Student: Which surface of the target, a YdhG-like domain-containing protein from Leucobacter soli, does this 76-residue minibinder cover?
The target sequence is MASKQPAMSPSDIPVDEVLDRATGPRRAEAEELLALHREVSGAAPVVWAGRIIGFGEYEYRYESGHGGRAPLLAFAPGPTRHTIYLSNDFSERWPDLMAALGRHRASKVCLYLTRLTGIDRDALRALLERSLADTLEEWG
The starting binder is QISLEELEEILEDAAEAIEEAFEKAMDKIVEKAAGGNKEEKKKLRRRNRPILMAFMSFIDQIMYRFSKLYKEYLNQ

Computed backbone of the complex, before any changes:
Amino acid sequence: MASKQPAMSPSDIPVDEVLDRATGPRRAEAEELLALHREVSGAAPVVWAGRIIGFGEYEYRYESGHGGRAPLLAFAPGPTRHTIYLSNDFSERWPDLMAALGRHRASKVCLYLTRLTGIDRDALRALLERSLADTLEEWG
Amino acid sequence: QISLEELEEILEDAAEAIEEAFEKAMDKIVEKAAGGNKEEKKKLRRRNRPILMAFMSFIDQIMYRFSKLYKEYLNQ
């Protein structure tokens, strides 16, 4: 049977199972990230795609007719780093926030933090707020 | 013989490299579709996030399953 499951869907997987992928000092950091995302979004955490902790939901649809659902904010704790999903090109769009943030790596949609030590929490919150607003404007 | 921690670091670095390569491929597709129009390019790029996240979730699931298998191996 071919399942037509979208690549990203919400699930009943316990959030604690996903948080437990963070080891050592990152486990407490994952709790902090969860609280921050909950506070910014106003939404309860839901596990998406087996390892992503998402907050809120939007529907997307392309002109081809293909589409699906995705979380408005999301992060994924891990054993070596935290992955935070942000708006496309966030590092180019908000360079002052990136400069204030602290040690990180960035792709077009992922912010990677090995630790929260030395991370400017106000800058991180601002990035989440900007990304949330941006996503709602595009898809909301 | 590598530790579980070393494997997980390698896999996460690999996932980042794969995502970067996929992003570059998507940029080439967007550039071609936009036909040199900068505003159309921006529009198409802003709409890529669901696709990039979906791809990332698939890669992450593969790497998680591989890490679990290796952890079981180390418990032998």
């Amino acid at each position: 049977m071919a399942s037509k499951q979208p690549a990203m869907s919400p699930s009943d997987i316990p959030v604690d199972e996903v948080l437990d992928r963070a080891t050592g000092p990152r486990r407490a950091e994952a709790e902090e990230l969860l609280a921050l995302h909950r506070e910014v979004s106003g939404a309860a955490p839901v596990v998406w795609a087996g390892r992503i902790i998402g907050f809120g939901e939007y529907e997307y649809r392309y002109e081809s007719g293909h589409g699906g659902r995705a979380p408005l904010l999301a992060f994924a704790p891990g054993p070596t780093r935290h992955t935070i999903y942000l708006s496309n090109d966030f590092s180019e769009r908000w360079p002052d926030l990136m400069a204030a943030l602290g040690r990180h790596r960035a792709s077009k949609v992922c912010l990677y933090l090995t630790r929260l030590t030395g991370i400017d929490r106000d800058a991180l919150r601002a990035l989440l707020e900007r990304s949330l607003a941006d996503t709602l404007e595009e898809w909301g | 013989q590598i530790s579980l921690e070393e494997l997980e670091e390698i896999l996460e670095d690999a996932a980042e490299a794969i995502e970067e390569a996929f992003e570059k491929a998507m940029d080439k597709i967007v550039e071609k579709a936009a036909g040199g129009n900068k505003e159309e390019k921006k529009k198409l790029r802003r709409r890529n996030r669901p696709i990039l996240m979906a791809f990332m979730s698939f890669i992450d699931q593969i790497m998680y399953r591989f890490s679990k298998l290796y952890k079981e191996y180390l418990n032998q």

Tutor: Two binder helices lie across the target's strands and loops. The first meets a basic stretch including Arg81, Arg105 and Lys108. The second runs past Tyr85 and Val109 and reaches an aromatic cluster beside acidic Asp134 and Glu138. All structures and binding effects here are computed estimates, which experiments would have to confirm. Each mutant is compared with the template, the best design so far, and its changes carry forward only if it does better.

Student: Binder Met56, on the second helix, only grazes target Tyr85 and Tyr112. Give me a call on tyrosine in place of Met56: keep, cut, or indifferent?

Tutor: Indifferent; predicted binding is flat. The ring rests against target Tyr85, Val109 and Cys110, while binder Met53 loses target Pro71. The added packing brings no clear benefit.

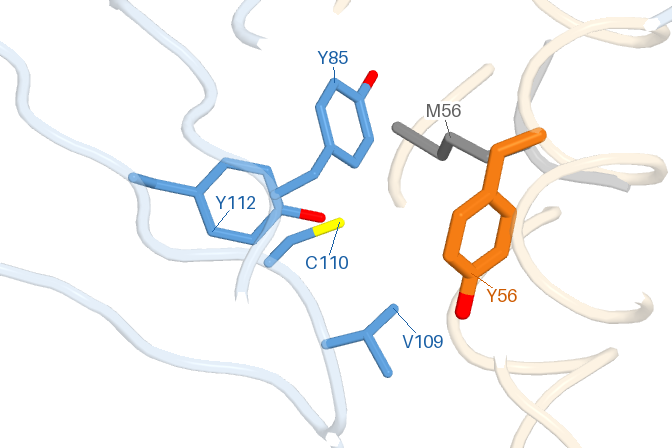
Tyrosine in place of Met56 near target Tyr85, Val109 and Cys110, with the old side chain gray, the new one orange and target residues blue. These views use one predicted model apiece and draw its polar contacts as dashes; the description keeps to bonds found in a majority of the models.

Student: Binder Arg46, on the same helix, forms salt bridges with target Asp134 and Glu138, though it lies near Arg93. Is glutamate in place of Arg46 an upgrade?

Tutor: No, it's a predicted downgrade. The bridges vanish and Glu46 sits close to target Glu138, probably turning attraction into repulsion.

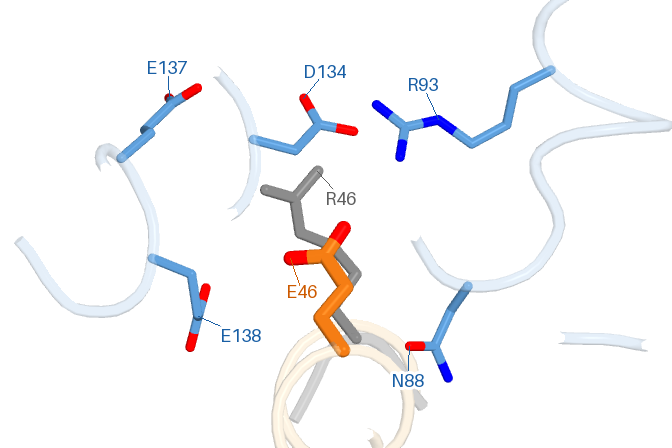
Glutamate in place of Arg46, with target Arg93, Asp134 and Glu138.

Student: On the binder's first helix, Glu9 touches target Thr80, and Glu23 hydrogen-bonds to target Ser107 and the Lys108 backbone. Do aspartate in place of Glu9 and lysine in place of Glu23 improve binding?

Tutor: No, the prediction is a regression. Both new residues make only faint contact, and binder Asp27 loses its salt bridge to target Lys108. Lysine cannot accept those hydrogen bonds and may repel Lys108, but either change could be responsible.

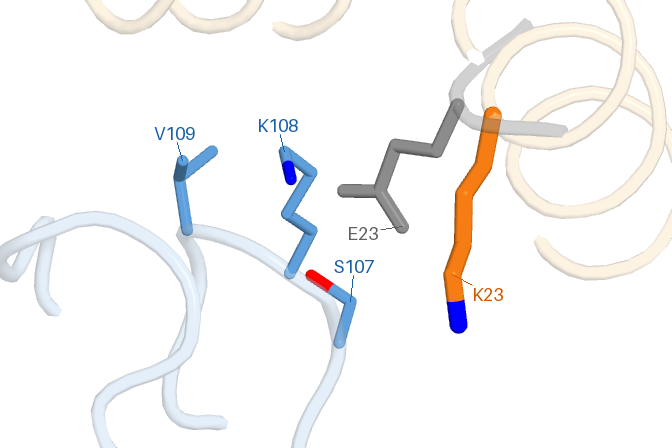
Lysine in place of Glu23, with target Ser107, Lys108 and Val109.

Student: Take lysine in place of Glu23 again, with tryptophan in place of Ala54, which brushes target Ala7 and Met8. Is that mutant tighter or looser than the template?

Tutor: Looser, as modelled. Trp54 leans on both target residues, but the Glu23 hydrogen bonds and the Asp27 bridge disappear again. That makes the shared lysine the likely culprit, though it never appears alone.

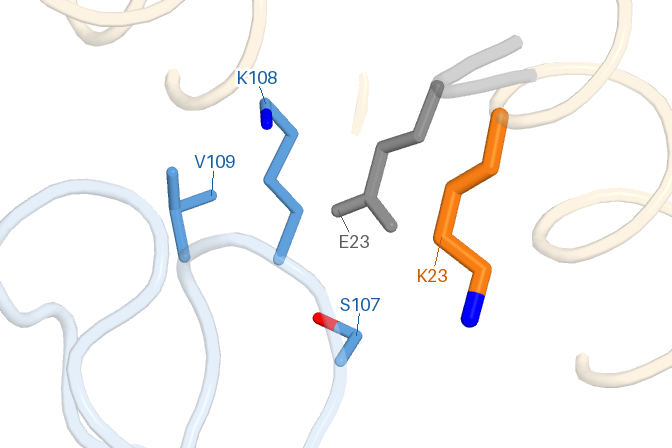
Lysine in place of Glu23 in this mutant, beside target Ser107 and Lys108.

Student: Binder Glu19 touches target Cys110 and hydrogen-bonds to Tyr112. What's your call on arginine in place of Glu19?

Tutor: Indifferent; computed binding stays level. Arg19 merely skims target Thr83 and Tyr112, while binder Asp13 gains a salt bridge to target Arg81. The lost hydrogen bond seems dispensable.

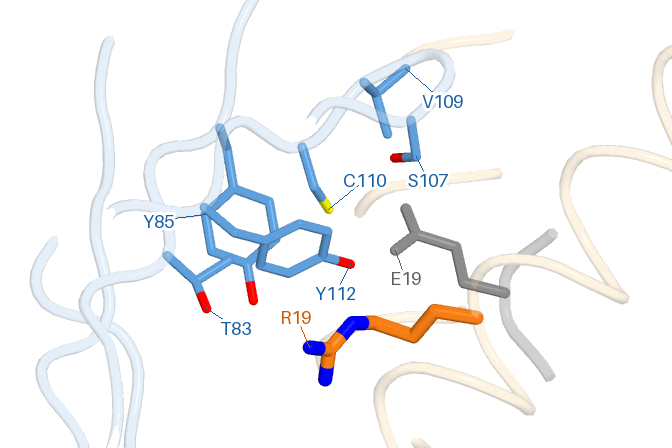
Arginine in place of Glu19, with target Thr83, Cys110 and Tyr112.

Student: Binder Leu52 sits against target Val109, and Met56 still grazes Tyr85 and Tyr112. Are tyrosine in place of Leu52 and leucine in place of Met56 an upgrade?

Tutor: No, a predicted sideways move. Tyr52 reaches target Lys108 as well as Val109, and Leu56 meets Tyr85. Small losses elsewhere may offset this.

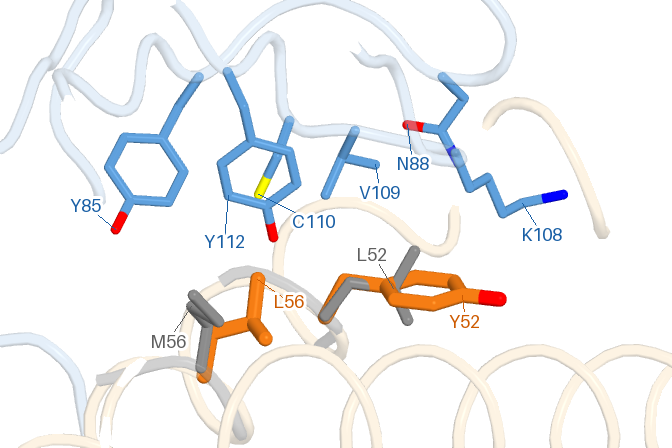
Tyrosine in place of Leu52 and leucine in place of Met56, with target Tyr85, Lys108 and Val109.

Student: Binder Arg47 bridges to target Glu138, lies against Tyr62 and Trp139, and hydrogen-bonds to the Arg61 backbone. Binder Tyr64 scarcely reaches target Arg21. Are lysine in place of Arg47 and isoleucine in place of Tyr64 an improvement?

Tutor: No; expected binding is neither better nor worse. Lys47 loses the Arg61 bond but retains Glu138 and Trp139, and Ile64 meets target Arg51. Preserving the positive charge at 47 may be enough.

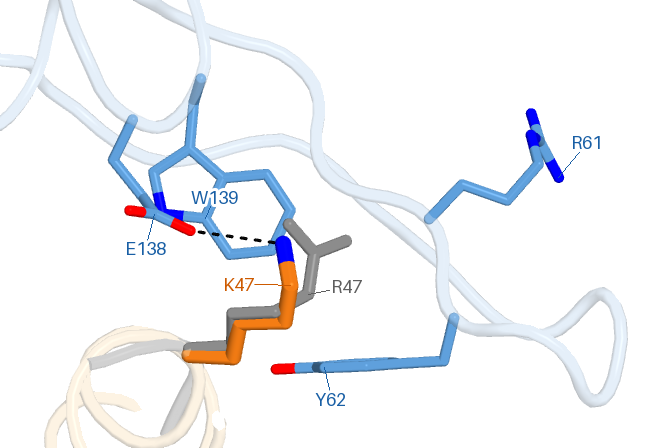
Lysine in place of Arg47, with target Tyr62, Glu138 and Trp139.

Student: Binder Arg49 contacts target Leu86 and Val109 and hydrogen-bonds to Asn88 and Thr135, while Glu19 bonds to Tyr112. With lysine in place of Glu19 and lysine in place of Arg49, is binding tighter or looser?

Tutor: Neither; predicted affinity matches the template. Both lysines touch the target only lightly and lose those hydrogen bonds, suggesting that neither original side chain is essential.

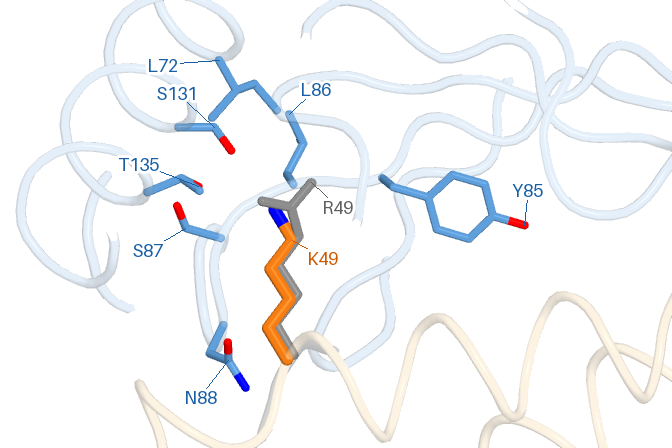
Lysine in place of Arg49, with target Leu86, Asn88 and Thr135.

Student: Back to binder Met56 and its light contact with target Tyr85 and Tyr112. Phenylalanine in place of Met56: keep, cut, or indifferent?

Tutor: Keep; predicted binding improves greatly, and this becomes the template. Phe56 settles against target Tyr85 and Val109, and binder Glu8 gains salt bridges to target Arg21 and Arg51. A nonpolar ring plausibly suits this greasy patch. Tyrosine makes similar contacts without the benefit, perhaps because its hydroxyl is costly to bury, but the contacts don't settle that.

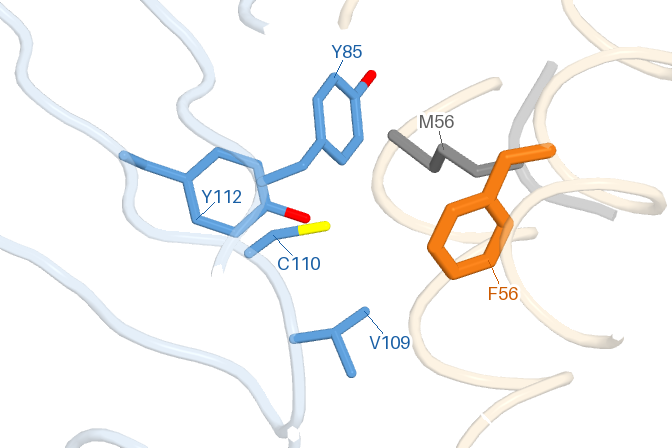
Phenylalanine in place of Met56, with target Tyr85, Val109 and Cys110.

Student: Binder Glu12 lies along the target loop from Gly78 to Thr80, hydrogen-bonding to Thr80 and Arg81 and forming a salt bridge with Arg81. Is methionine in place of Glu12 an upgrade?

Tutor: No, it's a large predicted downgrade. Met12 hardly reaches Arg81, and binder Glu8 loses its bridge to target Arg51. An uncharged side chain apparently cannot replace a carboxylate in this basic region.

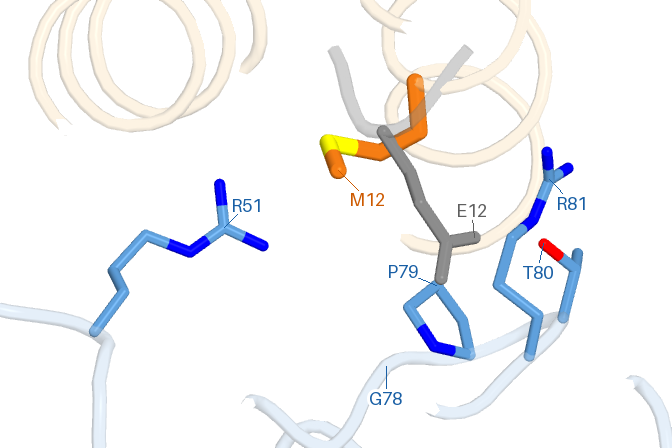
Methionine in place of Glu12, with target Pro79, Thr80 and Arg81.

Student: Binder Asp27 bridges to target Lys108, and Arg49 contacts target Leu86, Ser87, Val109 and Thr135. Do glutamate in place of Asp27 and glutamine in place of Arg49 improve binding?

Tutor: Yes, a predicted improvement, so both join the template. Glu27 rests against Lys108 without the salt bridge, while Gln49 hydrogen-bonds to the backbone of target Leu86 and Asn88. An amide may fit that backbone well, but neither change is isolated.

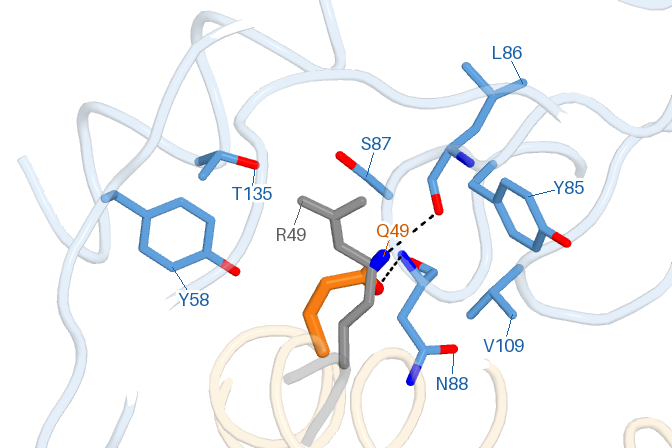
Glutamine in place of Arg49, with target Leu86, Ser87 and Asn88.

Student: Binder Gln61 rests on target Ala49. Is tyrosine in place of Gln61 tighter or looser?

Tutor: Neither, by the prediction. The ring just brushes Ala49, so its extra bulk seems to find little to grip.

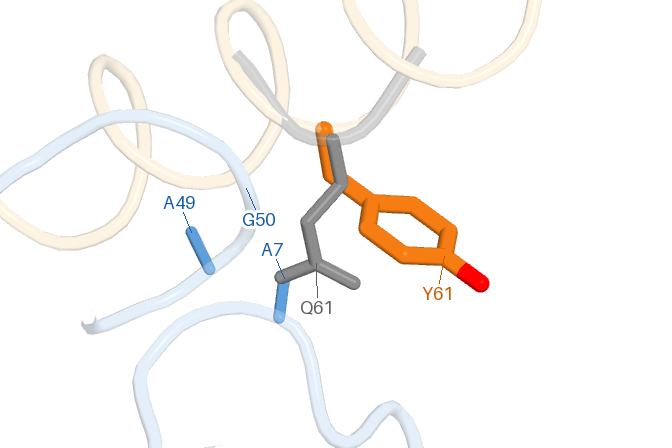
Tyrosine in place of Gln61, with target Ala7, Ala49 and Gly50.

Student: Binder Glu12 still holds target Thr80 and Arg81, and Ser57 touches target Met8. Your call on leucine in place of Glu12 with glutamine in place of Ser57?

Tutor: Cut; modelled binding worsens sharply. Gln57 extends to target Trp48, Ala49 and Ile52, but Leu12 only leans on Arg81, without the polar bonds. Given the methionine result, losing the acid is the likelier cause.

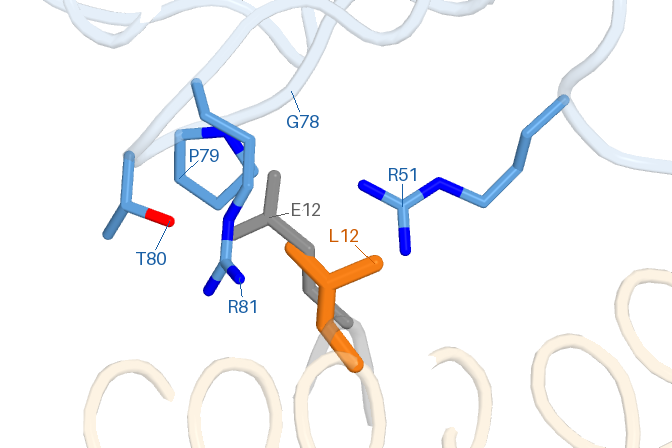
Leucine in place of Glu12, with target Pro79, Thr80 and Arg81.

Student: Binder Ser57 touches target Met8, while Asp60 lies along target Ala49 through Ile52, hydrogen-bonding to the Gly50 and Arg51 backbone. Are methionine in place of Ser57 and alanine in place of Asp60 an upgrade?

Tutor: Yes, a predicted upgrade, and both enter the template. Met57 nestles against target Met8, Trp48 and Ala49, and Ala60 touches just Ile52. Nonpolar packing may outweigh the lost hydrogen bonds, though the credit belongs to the pair.

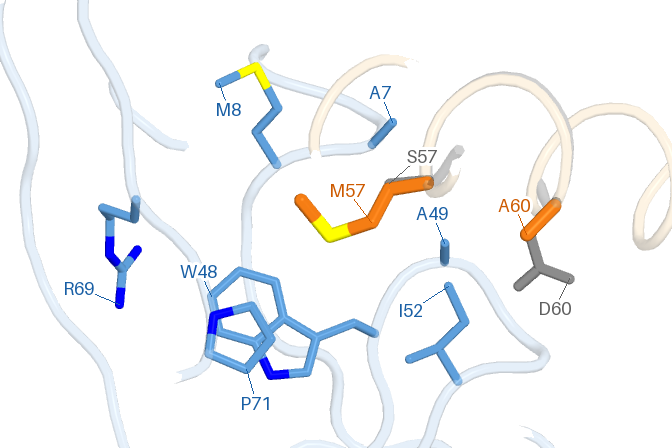
Methionine in place of Ser57 and alanine in place of Asp60, with target Met8, Trp48, Ala49 and Ile52.

Student: Binder Glu8 bridges to target Arg21 and Arg51, and Glu19 now only grazes target Tyr112. Are aspartate in place of Glu8 and methionine in place of Glu19 an improvement?

Tutor: No; computed binding is essentially unchanged. Asp8 preserves both bridges, and Met19 skims target Val109 and Cys110. Charge may matter more than length at position 8.

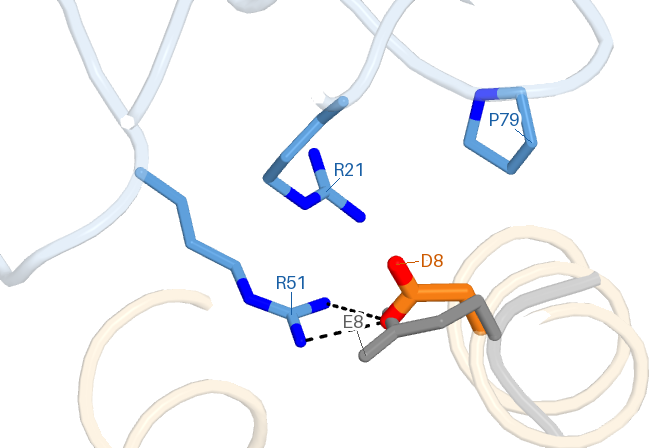
Aspartate in place of Glu8, with target Arg21, Arg51 and Pro79.

Student: Binder Pro50 sits against target Tyr58, Tyr60 and Trp139, and Tyr64 now against target Ile13, Gly50 and Arg51. Is methionine in place of Pro50 with leucine in place of Tyr64 tighter or looser?

Tutor: Looser, in the model. Met50 meets the same rings, but Leu64 retains only Arg51, and binder Arg47 loses target Trp139. Crowding at 50 or reduced coverage at 64 could explain it.

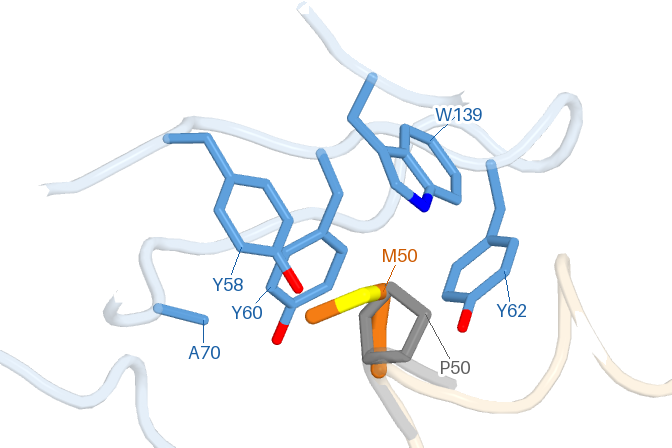
Methionine in place of Pro50, with target Tyr58, Tyr60 and Trp139.

Student: Binder Ala60 touches target Ile52. Phenylalanine in place of Ala60: keep, cut, or indifferent?

Tutor: Indifferent; expected binding is flat. Phe60 adds contact with target Arg51, so there seems to be room for a ring but little reward.

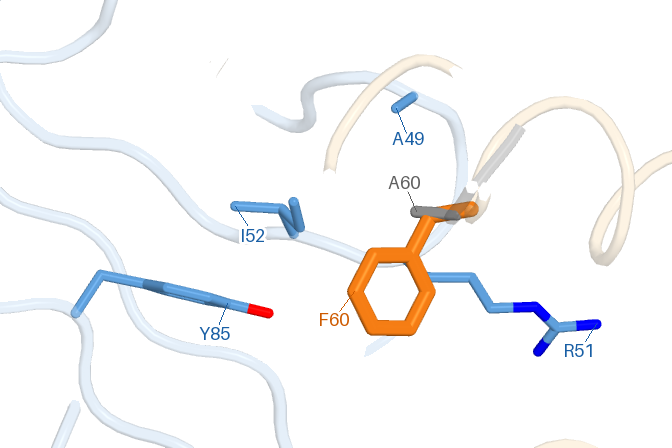
Phenylalanine in place of Ala60, with target Arg51 and Ile52.

Student: Binder Glu12 bonds to target Thr80 and Arg81, and Gln61 rests on target Ala49. Are aspartate in place of Glu12 and tyrosine in place of Gln61 an upgrade?

Tutor: No, a predicted sideways move. Asp12 gives up Thr80 and bridges to target Arg21 and Arg51 instead of Arg81, while Tyr61 touches target Met8 and Ala49. Unlike methionine or leucine, aspartate can still pair with arginines, which probably explains the tolerance.

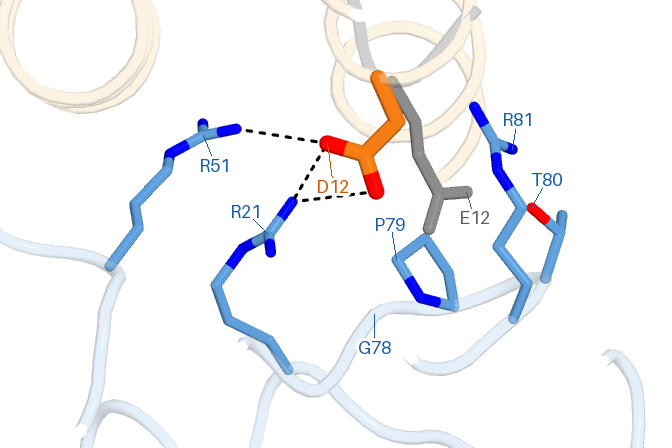
Aspartate in place of Glu12, with target Arg21, Arg51 and Arg81.

Student: Binder Pro50 contacts target Tyr58, Tyr60 and Trp139, and Leu52 contacts target Val109. Do glycine in place of Pro50 and isoleucine in place of Leu52 improve binding?

Tutor: No; predicted binding is neither better nor worse. Gly50 trades the ring contacts for a backbone hydrogen bond to target Tyr62, and Ile52 retains Val109. Proline therefore looks replaceable.

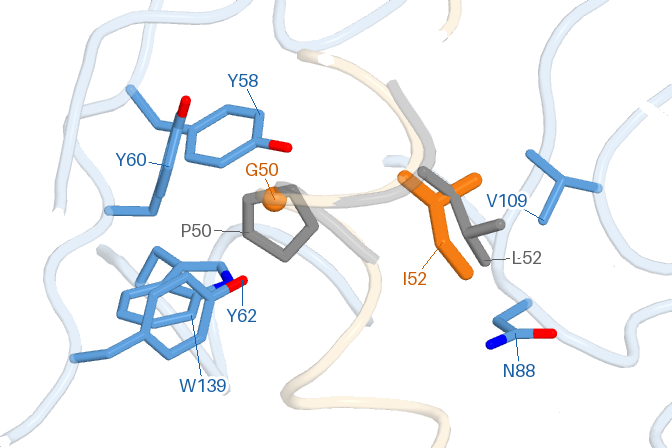
Glycine in place of Pro50 and isoleucine in place of Leu52, with target Tyr62, Val109 and Trp139.

Student: Which design comes out best?

Tutor: The template carrying Glu27, Gln49, Phe56, Met57 and Ala60. Its interface is modelled with confidence, and it is predicted to bind far better than the starting design.
Its sequence is QISLEELEEILEDAAEAIEEAFEKAMEKIVEKAAGGNKEEKKKLRRRNQPILMAFFMFIAQIMYRFSKLYKEYLNQ

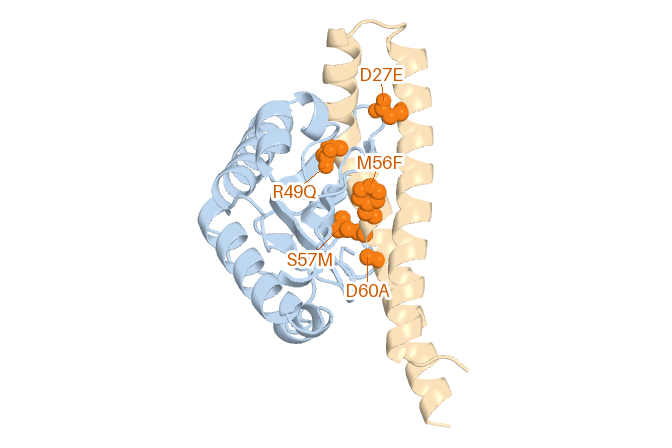
The whole final complex, with the target pale blue, the binder pale orange and side chains that differ from the start as orange spheres.

Student: So what does this target want from a binder?

Tutor: The predictions favor acids along the first helix, facing the target's basic residues. Binder position 12 has the strongest evidence, with glutamate or aspartate suitable. An acid at 8 pairs with target Arg21 and Arg51, and glutamate at 23 bonds to the Ser107 loop.

On the second helix, they favor positive charges at 46 and 47 facing target Glu138, and above all phenylalanine at 56 against target Tyr85 and Val109. Gln49 with Glu27 is favored as a pair, as is Met57 with Ala60. Positions 19, 52 and 61 look tolerant.

They argue against nonpolar residues at 12, glutamate at 46, probably lysine at 23, and Met50 combined with Leu64. Extra bulk is no guarantee either: tyrosine at 56 and phenylalanine at 60 add contact without improving predicted binding.